The target is a DUF4806 domain-containing protein from the melanogaster group of flies.

Target sequence: MEKRSERIRQRLRAAQLEENTKQAASNMALVNKVLLGGKAKNVPEDEAFPVSSDKDLVALELKISESEESKKRYIKAVTKLLKRNNLSKTIKSVMAEQLLCAYNISGRNGRKALKSFPQFFSVLIDCIGSLVGQQAAERALSHALGCVKNNANKKKKKTM

Starting nanobody, numbered sequentially along its chain: QVQLQESGGGLVQAGGSLRLSCTYSGQISSIFAMGWFRQAPGKERETVATIFLAVGVTQYADAVKGRFTISRDNAKDTVYLEMNSLKPEDTAVYYCASALKGTLLSTFSNWGQGTQVTVSS

The two are predicted to dock like this:
């Protein structure tokens, strides 16, 4: 009785997810049409980096979101840019330093949240996880962001 | 859940201006993007403008660039569409919609009831 009821609930949840997925694909086409505006840009993934503005980051999120194939291409491109033994330096090849300094993972302390871009965040975590292990990936990212911010603050003190 | 309430539609002469409002409530932190869409009789619904709430990035359909502005007021939990230099072809029902954070990014899953905008020549 309880196992049958749970299977029915699981089937209902799966049916709802499938319908939500179909509706998401239709709505994504509407948003992408506005973002692509009157011009389609087929920029190779290697040339999209580093992203240097919030506008470029939104555009990147939408490009990753187009398909699983697109997401896999971006994982491959970002993985080429990152190095395990110098993540705080190589992350700047993915996002420009001033953009990295405006963000943290969760958006605390007056900064913007990387988790507000869930597909790009997923790409980052997948790539970093392949370098340091999936359970350590979010911590390694947070540490790299902290290092970038510390180095940026030292540069400002030297030039001020 | 997120609730949307639209207002500000009406009748306006060509060349005139109008401001639409969309107030959102409920689980506001779950909103990824807000958008304005329109549908004229016998035509498909089309995107007018979107705003990504975390970063304030905006996008516009070519037909409205330079004439329409999407904006937000965080204190009022409201998104606006300021429409200037209105043309008869802007006549449509305008809808506010929200896209929520989740595994399916940019899904506009919550829609308002729509507000009529009529531009007379």
């Amino acid at each position: 009785m309880e196992k049958r009821s749970e299977r029915i609930r699981q089937r209902l949840r799966a049916a709802q997810l499938e319908e939500n997925t179909k509706q998401a694909a239709s709505n994504m086409a509407l948003v992408n049409k506005v973002l692509l505006g009157g011009k389609a840009k087929n920029v190779p993934e290697d040339e999209a980096f580093p992203v240097s503005s919030d506008k470029d980051l939104v555009a990147l999120e939408l490009k990753i979101s187009e398909s699983e194939e697109s997401k896999k291409r971006y994982i491959k491109a970002v993985t080429k840019l990152l190095k395990r033994n110098n993540l705080s330096k190589t992350i700047k090849s993915v996002m420009a330093e001033q953009l990295l300094c405006a963000y943290n993972i969760s958006g605390r302390n007056g900064r913007k949240a990387l988790k507000s871009f869930p597909q790009f965040f997923s790409v980052l975590i997948d790539c970093i996880g392949s370098l340091v292990g999936q359970q350590a990936a979010e911590r390694a990212l947070s540490h790299a962001l902290g290092c970038v911010k510390n180095n940026a603050n030292k540069k400002k003190k030297k030039t001020m | 859940q997120v609730q949307l309430q639209e207002s500000g539609g009406g009748l306006v002469q060509a060349g005139g201006s109008l401001r639409l409002s969309c107030t959102y409530s409920g689980q506001i932190s779950s909103i990824f993007a807000m958008g304005w869409f329109r549908q004229a009789p016998g035509k498909e619904r089309e995107t007018v403008a979107t705003i990504f709430l975390a970063v304030g990035v905006t996008q516009y359909a070519d037909a409205v660039k330079g004439r329409f502005t999407i904006s937000r007021d965080n204190a009022k939990d409201t998104v606006y569409l300021e429409m200037n230099s209105l043309k008869p072809e802007d006549t449509a029902v305008y809808y506010c919609a929200s896209a929520l954070k989740g595994t399916l990014l940019s899904t506009f899953s919550n829609w308002g009831q729509g507000t009529q905008v009529t531009v007379s020549s």

The structures are computed, and the effect of each substitution is inferred from how the modelled interface rates, not from any measurement.

## Trial 1: CDR3

What does S106->N do to the starting design? Predicted affinity is about the same. Serine only grazes the target's M28, whereas asparagine rests against its L62 and hydrogen bonds to its S65. The new contacts bring no clear gain, and the starting design remains the parent.

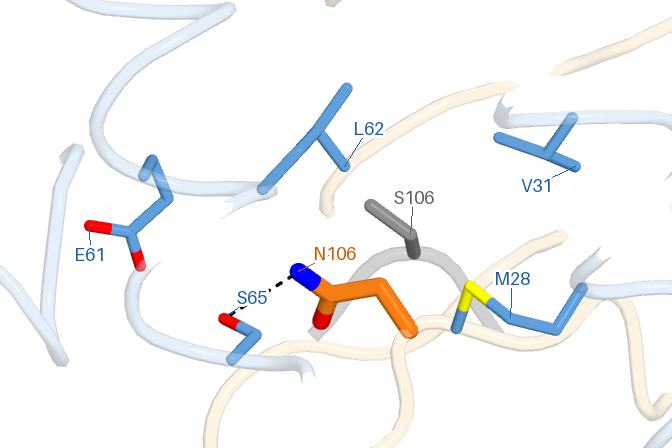
S106->N near target M28, L62 and S65, with the old side chain gray, the new one orange and target residues blue. Throughout, dashed lines are the polar contacts of just the one model drawn; the text follows the consensus of the predictions, so the two can differ.

## Trial 2: CDR2 and CDR3

How does F52->L + V57->H + G102->W fare? It is predicted to bind far worse and is dropped. In the parent, F52 lies against target V58 and L62, V57 against target D54, K55 and V58, and G102 brushes target P118. The variant has no reliable placement, so we cannot tell which change is responsible.

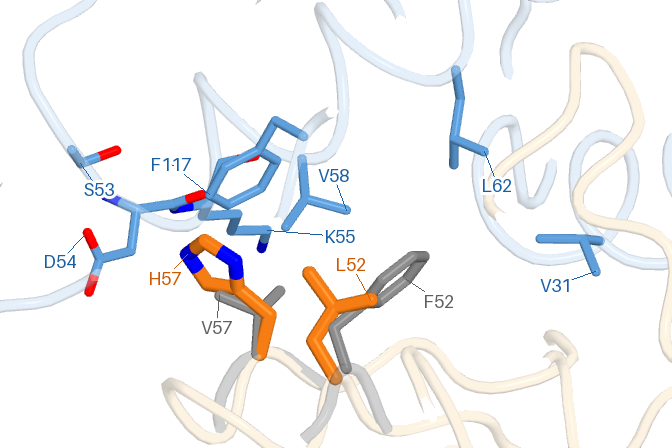
F52->L and V57->H laid onto the parent's pose, by target D54, K55, V58 and L62.

## Trial 3: Longer side chains

What about A54->L + V55->I + T103->Q? This comes out far behind in the prediction, and the parent stays. The binder's V55 sits against target D54 and F117, while its A54 and T103 skim target S116 and Q119. Larger side chains may crowd this surface, but the variant's structure is too uncertain to show it.

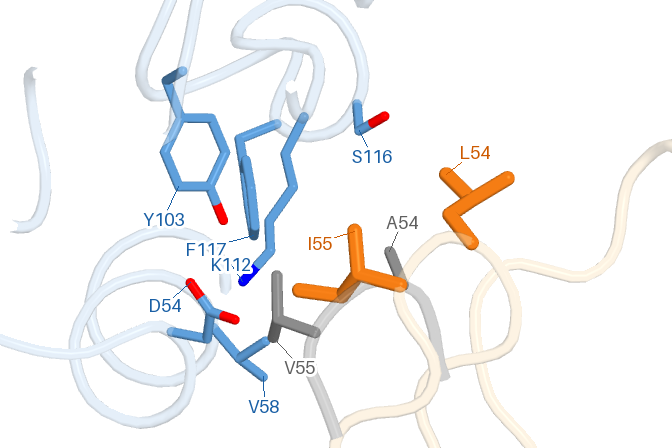
V55->I and A54->L near target D54, S116 and F117.

## Trial 4: Along CDR3

Does G102->S + L105->V + F108->H change the picture? Predicted affinity holds about level, so the parent is retained. F108 had contacted target V31 and made a backbone hydrogen bond to target N27, but neither H108 nor V105 keeps a steady contact. The binder shifts, bringing its F32, F37 and T50 against target F117, V34 and L35 respectively, which may offset the losses.

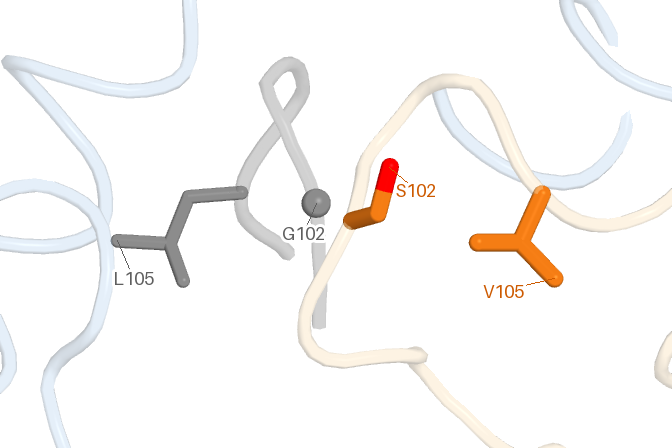
L105->V and G102->S, with the old binder laid onto the new pose and no target residue close enough to draw.

## Trial 5: Polarity and charge

Where does F52->M + V55->T + S109->K lead? It is predicted to destabilize the complex greatly and is discarded. Position 52 loses its ring beside target V58 and L62, and position 55 gains a hydroxyl beside target F117, while S109 had no lasting contact to lose. Poorer nonpolar packing is plausible, though no dependable pose emerges to confirm it.

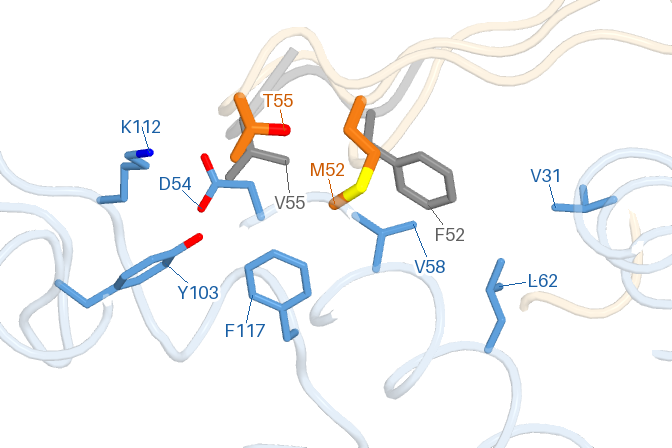
F52->M and V55->T laid onto the parent's pose, near target D54, V58, L62 and F117.

## Trial 6: Rings and an amide

And F52->Y + L104->F + S106->N? The variant is predicted to bind better and becomes the parent. Y52 keeps the packing on target V58 and L62, and N106 also meets L62. F104 reaches target S67 and E68, where leucine had no steady contact, although a shift in pose costs contacts with target L35 and V31. Since S106->N alone was neutral, the rings may matter more, but neither is tested separately.

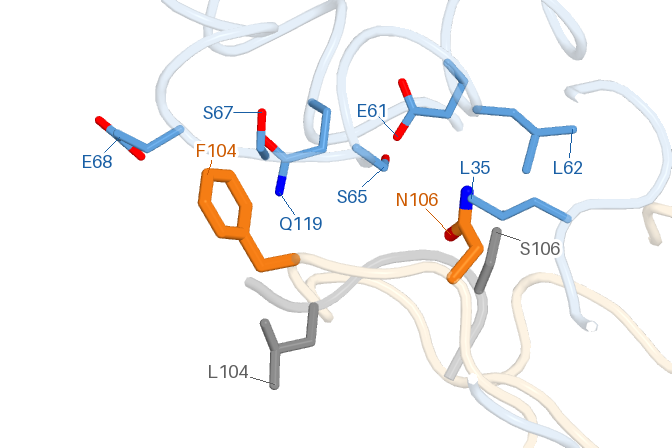
L104->F and S106->N by target L62, S65, S67 and E68, with the old binder laid onto the new pose.

## Trial 7: Position 107

What happens with T107->G? Predicted affinity is lower, so threonine stays. It packs against target V31, whereas glycine only brushes target A24 and M28. The pose moves and the binder's N106 leaves target L62, suggesting that threonine both supplies packing and helps position the loop.

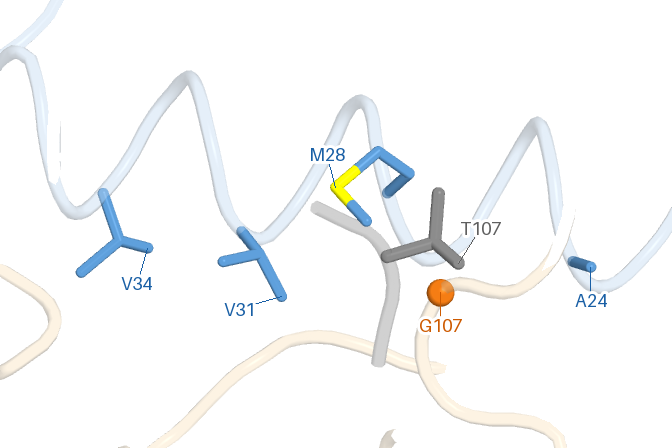
T107->G near target A24, M28 and V31.

## Trial 8: Position 101

How does K101->R, one positive residue for another, turn out? It falls far behind in the prediction and is set aside. Lysine only lightly touches target S116 and P118, yet with arginine the binder has no trustworthy placement. The broader guanidinium group may fit poorly, but such faint contacts do not explain so large a loss.

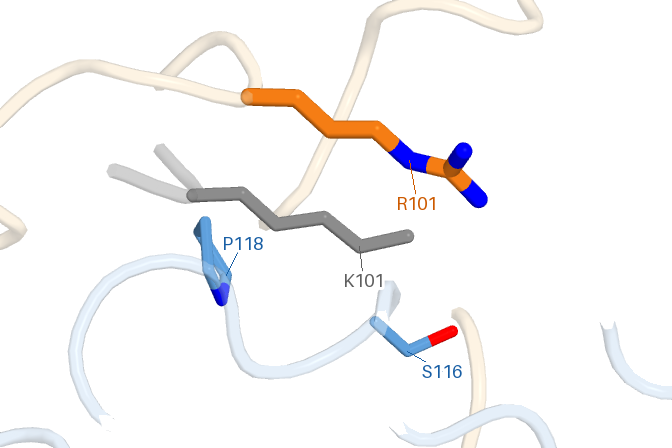
K101->R beside target S116 and P118.

## Trial 9: CDR2

What follows from Y52->H + V57->T? The pair is predicted to bind far worse, and neither is kept. The parent's Y52 and V57 both press on target V58, with target L62 beside the tyrosine. More polar replacements probably suit this greasy patch poorly, although their own contacts cannot be modelled with confidence.

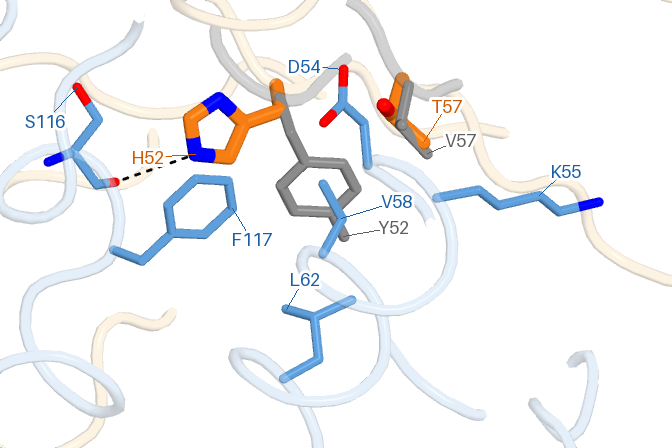
V57->T and Y52->H near target D54, K55, V58 and L62.

## Trial 10: Position 52

Does Y52->W make a difference by itself? Predicted affinity is far lower, and tyrosine remains. The packing on target V58 and L62 gives way to an uncertain pose. Because this substitution stands alone, we can infer that an aromatic side chain is not enough, and that its size or shape matters.

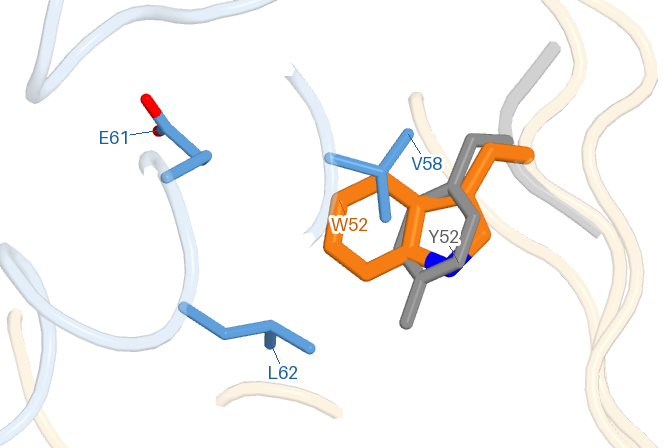
Y52->W near target V58, E61 and L62.

## Trial 11: The ends of CDR3

What comes of A99->L + S109->T? The pair is predicted to stabilize the complex and is carried forward. Neither old residue contacts the target steadily; L99 now just reaches target L62, and T109 stays clear. The pose shifts, and the binder's N106 gains packing on target M28. The benefit may come from how the loop is held, with the credit unassigned between the two.

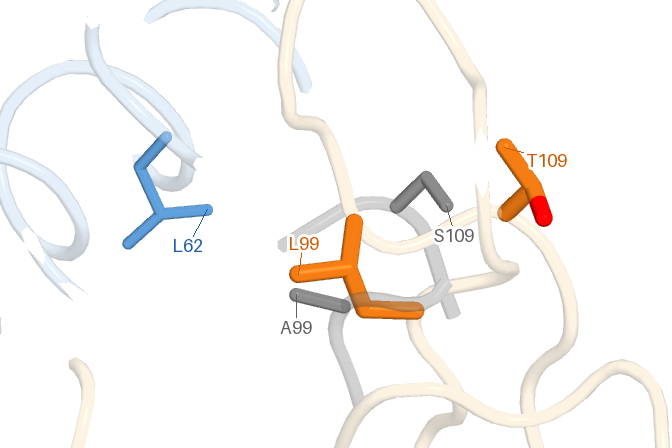
A99->L and S109->T, with target L62.

## Trial 12: Position 108

How is F108->I received? It is predicted to bind far worse, so phenylalanine is kept. The ring rests on target V31, while isoleucine finds no steady partner, though the binder's F37 gains contact with target L30. Histidine was tolerated here alongside other changes in trial 4, so a flat ring may matter more than that particular contact.

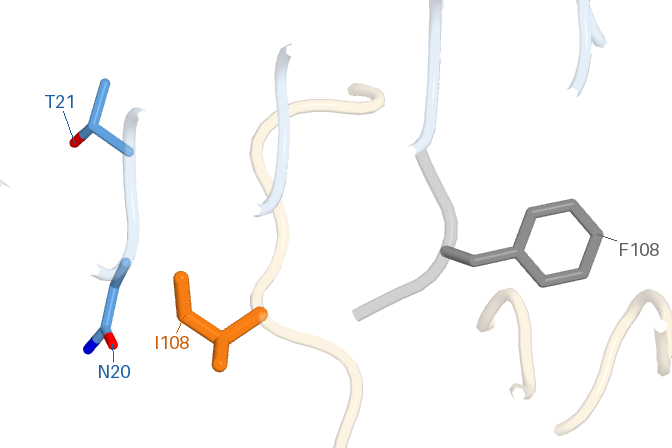
F108->I near target N20 and T21, with the old binder laid onto the new pose.

## Trial 13: Two CDR2 positions

What does Y52->W + Q59->N do in this parent? It is predicted to destabilize the complex severely and is not adopted. W52 adds target E61 and F117 to tyrosine's contacts. N59 keeps glutamine's packing on target V34 and L35, and adds hydrogen bonds to their backbone and to target K55. However, the binder's F32 loses F117, perhaps displaced by tryptophan, which also fared badly alone. A richer set of contacts need not mean a better fit.

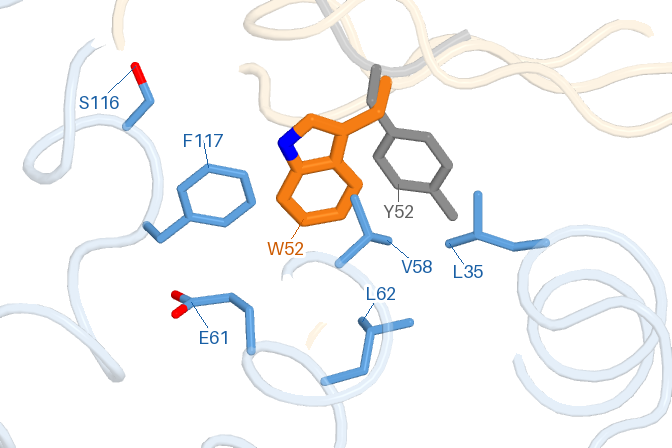
Y52->W among target L35, V58, E61, L62 and F117.

## Trial 14: CDR1 and CDR3

What is the effect of F32->H + F104->Q? Predicted affinity is much lower, and the parent stands. The binder's F32 covers target V58, E61, L62 and F117, and its F104 lies along target S65, S67, E68 and Q119. Making both polar leaves no credible pose, which suggests that at least one needs its nonpolar surface.

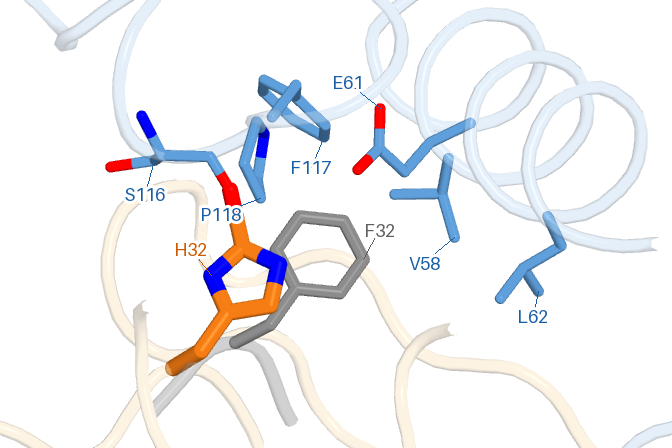
F32->H near target V58, E61, L62 and F117.

## Trial 15: The middle of CDR3

Where does F104->L + N106->P land? It comes out about even in the prediction, leaving the parent in place. Leucine keeps target S65 and E68 but loses S67 and Q119. Proline keeps target M28, while giving up asparagine's packing on L62 and S65 and its hydrogen bond to the L62 backbone. The contacts do not explain the tie, though proline's rigidity might compensate.

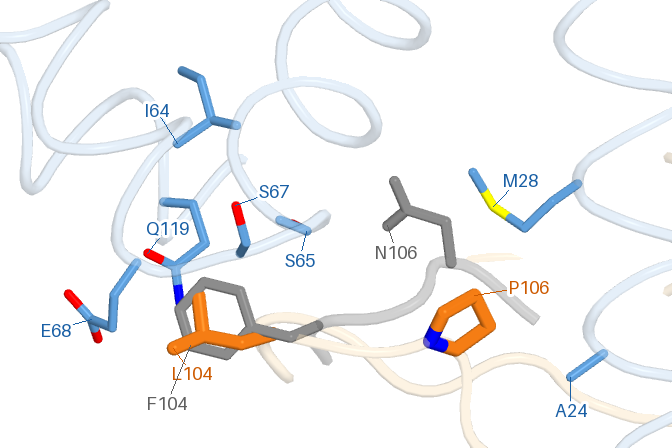
F104->L and N106->P near target M28, S65, S67, E68 and Q119.

## Trial 16: Position 105

What about L105->G? This variant comes out ahead in the prediction and becomes the parent. Leucine only grazes target M28 and S65, whereas glycine's backbone hydrogen bonds to the backbone of target S65 and E66. Valine made no steady contact here in trial 4, so glycine's smallness and flexibility probably let the main chains meet. The binder's framework residue R45 also gains packing on target Q23.

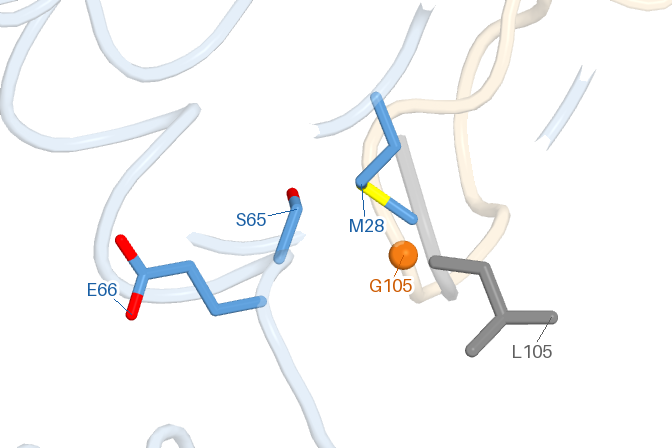
L105->G beside target M28, S65 and E66.

## Trial 17: Position 55

How does V55->W compare? It is predicted to bind far worse, so valine stays. Tryptophan keeps target D54 and F117, adds V58 and S116, and hydrogen bonds to target Y103. Meanwhile the binder's F32 loses target F117, and its V57 loses target D54 and V58. The large ring seems to gain contacts at its neighbors' expense.

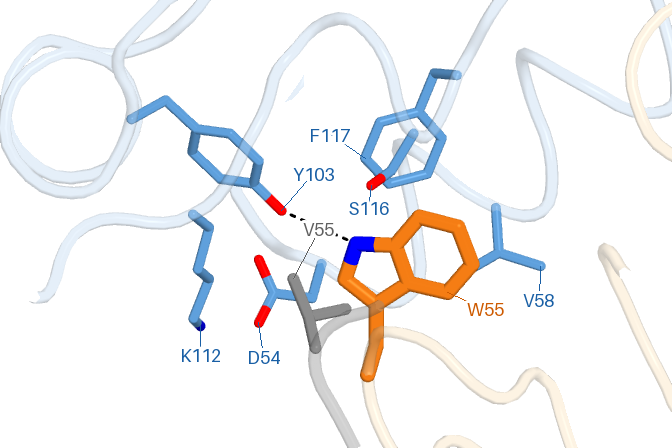
V55->W among target D54, V58, Y103, S116 and F117.

## Trial 18: Positions 106 and 108

What does N106->R + F108->L bring? Predicted affinity drops sharply, and the pair is rejected. Arginine loses asparagine's hydrogen bond to the target's L62 backbone and its packing on L62 and S65, and the binder's R45 leaves target Q23. Position 108 has no steady contact before or after, but isoleucine there was also costly, so either substitution could be responsible.

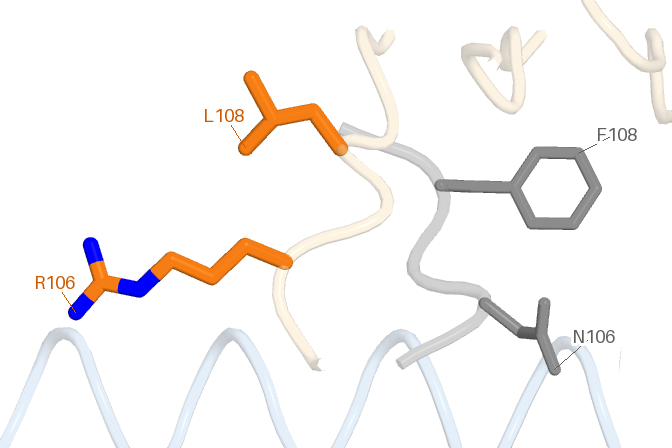
N106->R and F108->L, with the old binder laid onto the new pose and no target residue near enough to draw.

## What the target wants

The best design is that of trial 16, carrying F52->Y + A99->L + L104->F + G105->{}N + S109->T is not the way to read it position by position; the correct set is F52->Y + A99->L + L104->F + L105->G + S106->N + S109->T. It is predicted to bind far better than the start, with a confidently modelled interface.

Final sequence: QVQLQESGGGLVQAGGSLRLSCTYSGQISSIFAMGWFRQAPGKERETVATIYLAVGVTQYADAVKGRFTISRDNAKDTVYLEMNSLKPEDTAVYYCASLLKGTFGNTFTNWGQGTQVTVSS

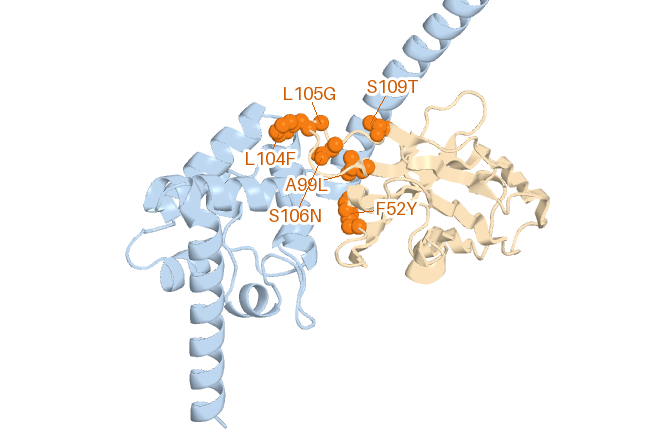
The whole final complex, with the target pale blue, the binder pale orange and the side chains that differ from the start as orange spheres.

The predictions favor covering the target's V58, L62 and F117 with closely fitted, largely nonpolar side chains: phenylalanine at binder position 32, tyrosine or phenylalanine at 52, and valines at 55 and 57. The binder's Q59 extends this surface to target V34 and L35.

Along target S65 to E68, they favor a hydrophobic residue at binder position 104 and glycine at 105 for backbone hydrogen bonds. Asparagine at 106 fits against target L62, though serine and proline were tolerated. The binder's K101, T107 and F108 are best retained, as is the L99 and T109 pair, despite modest direct contact.

They disfavor tryptophan at binder positions 52 and 55, arginine at 101, glycine at 107 and isoleucine at 108. Polar replacements over the central nonpolar patch also look risky, although they were only tried in combination.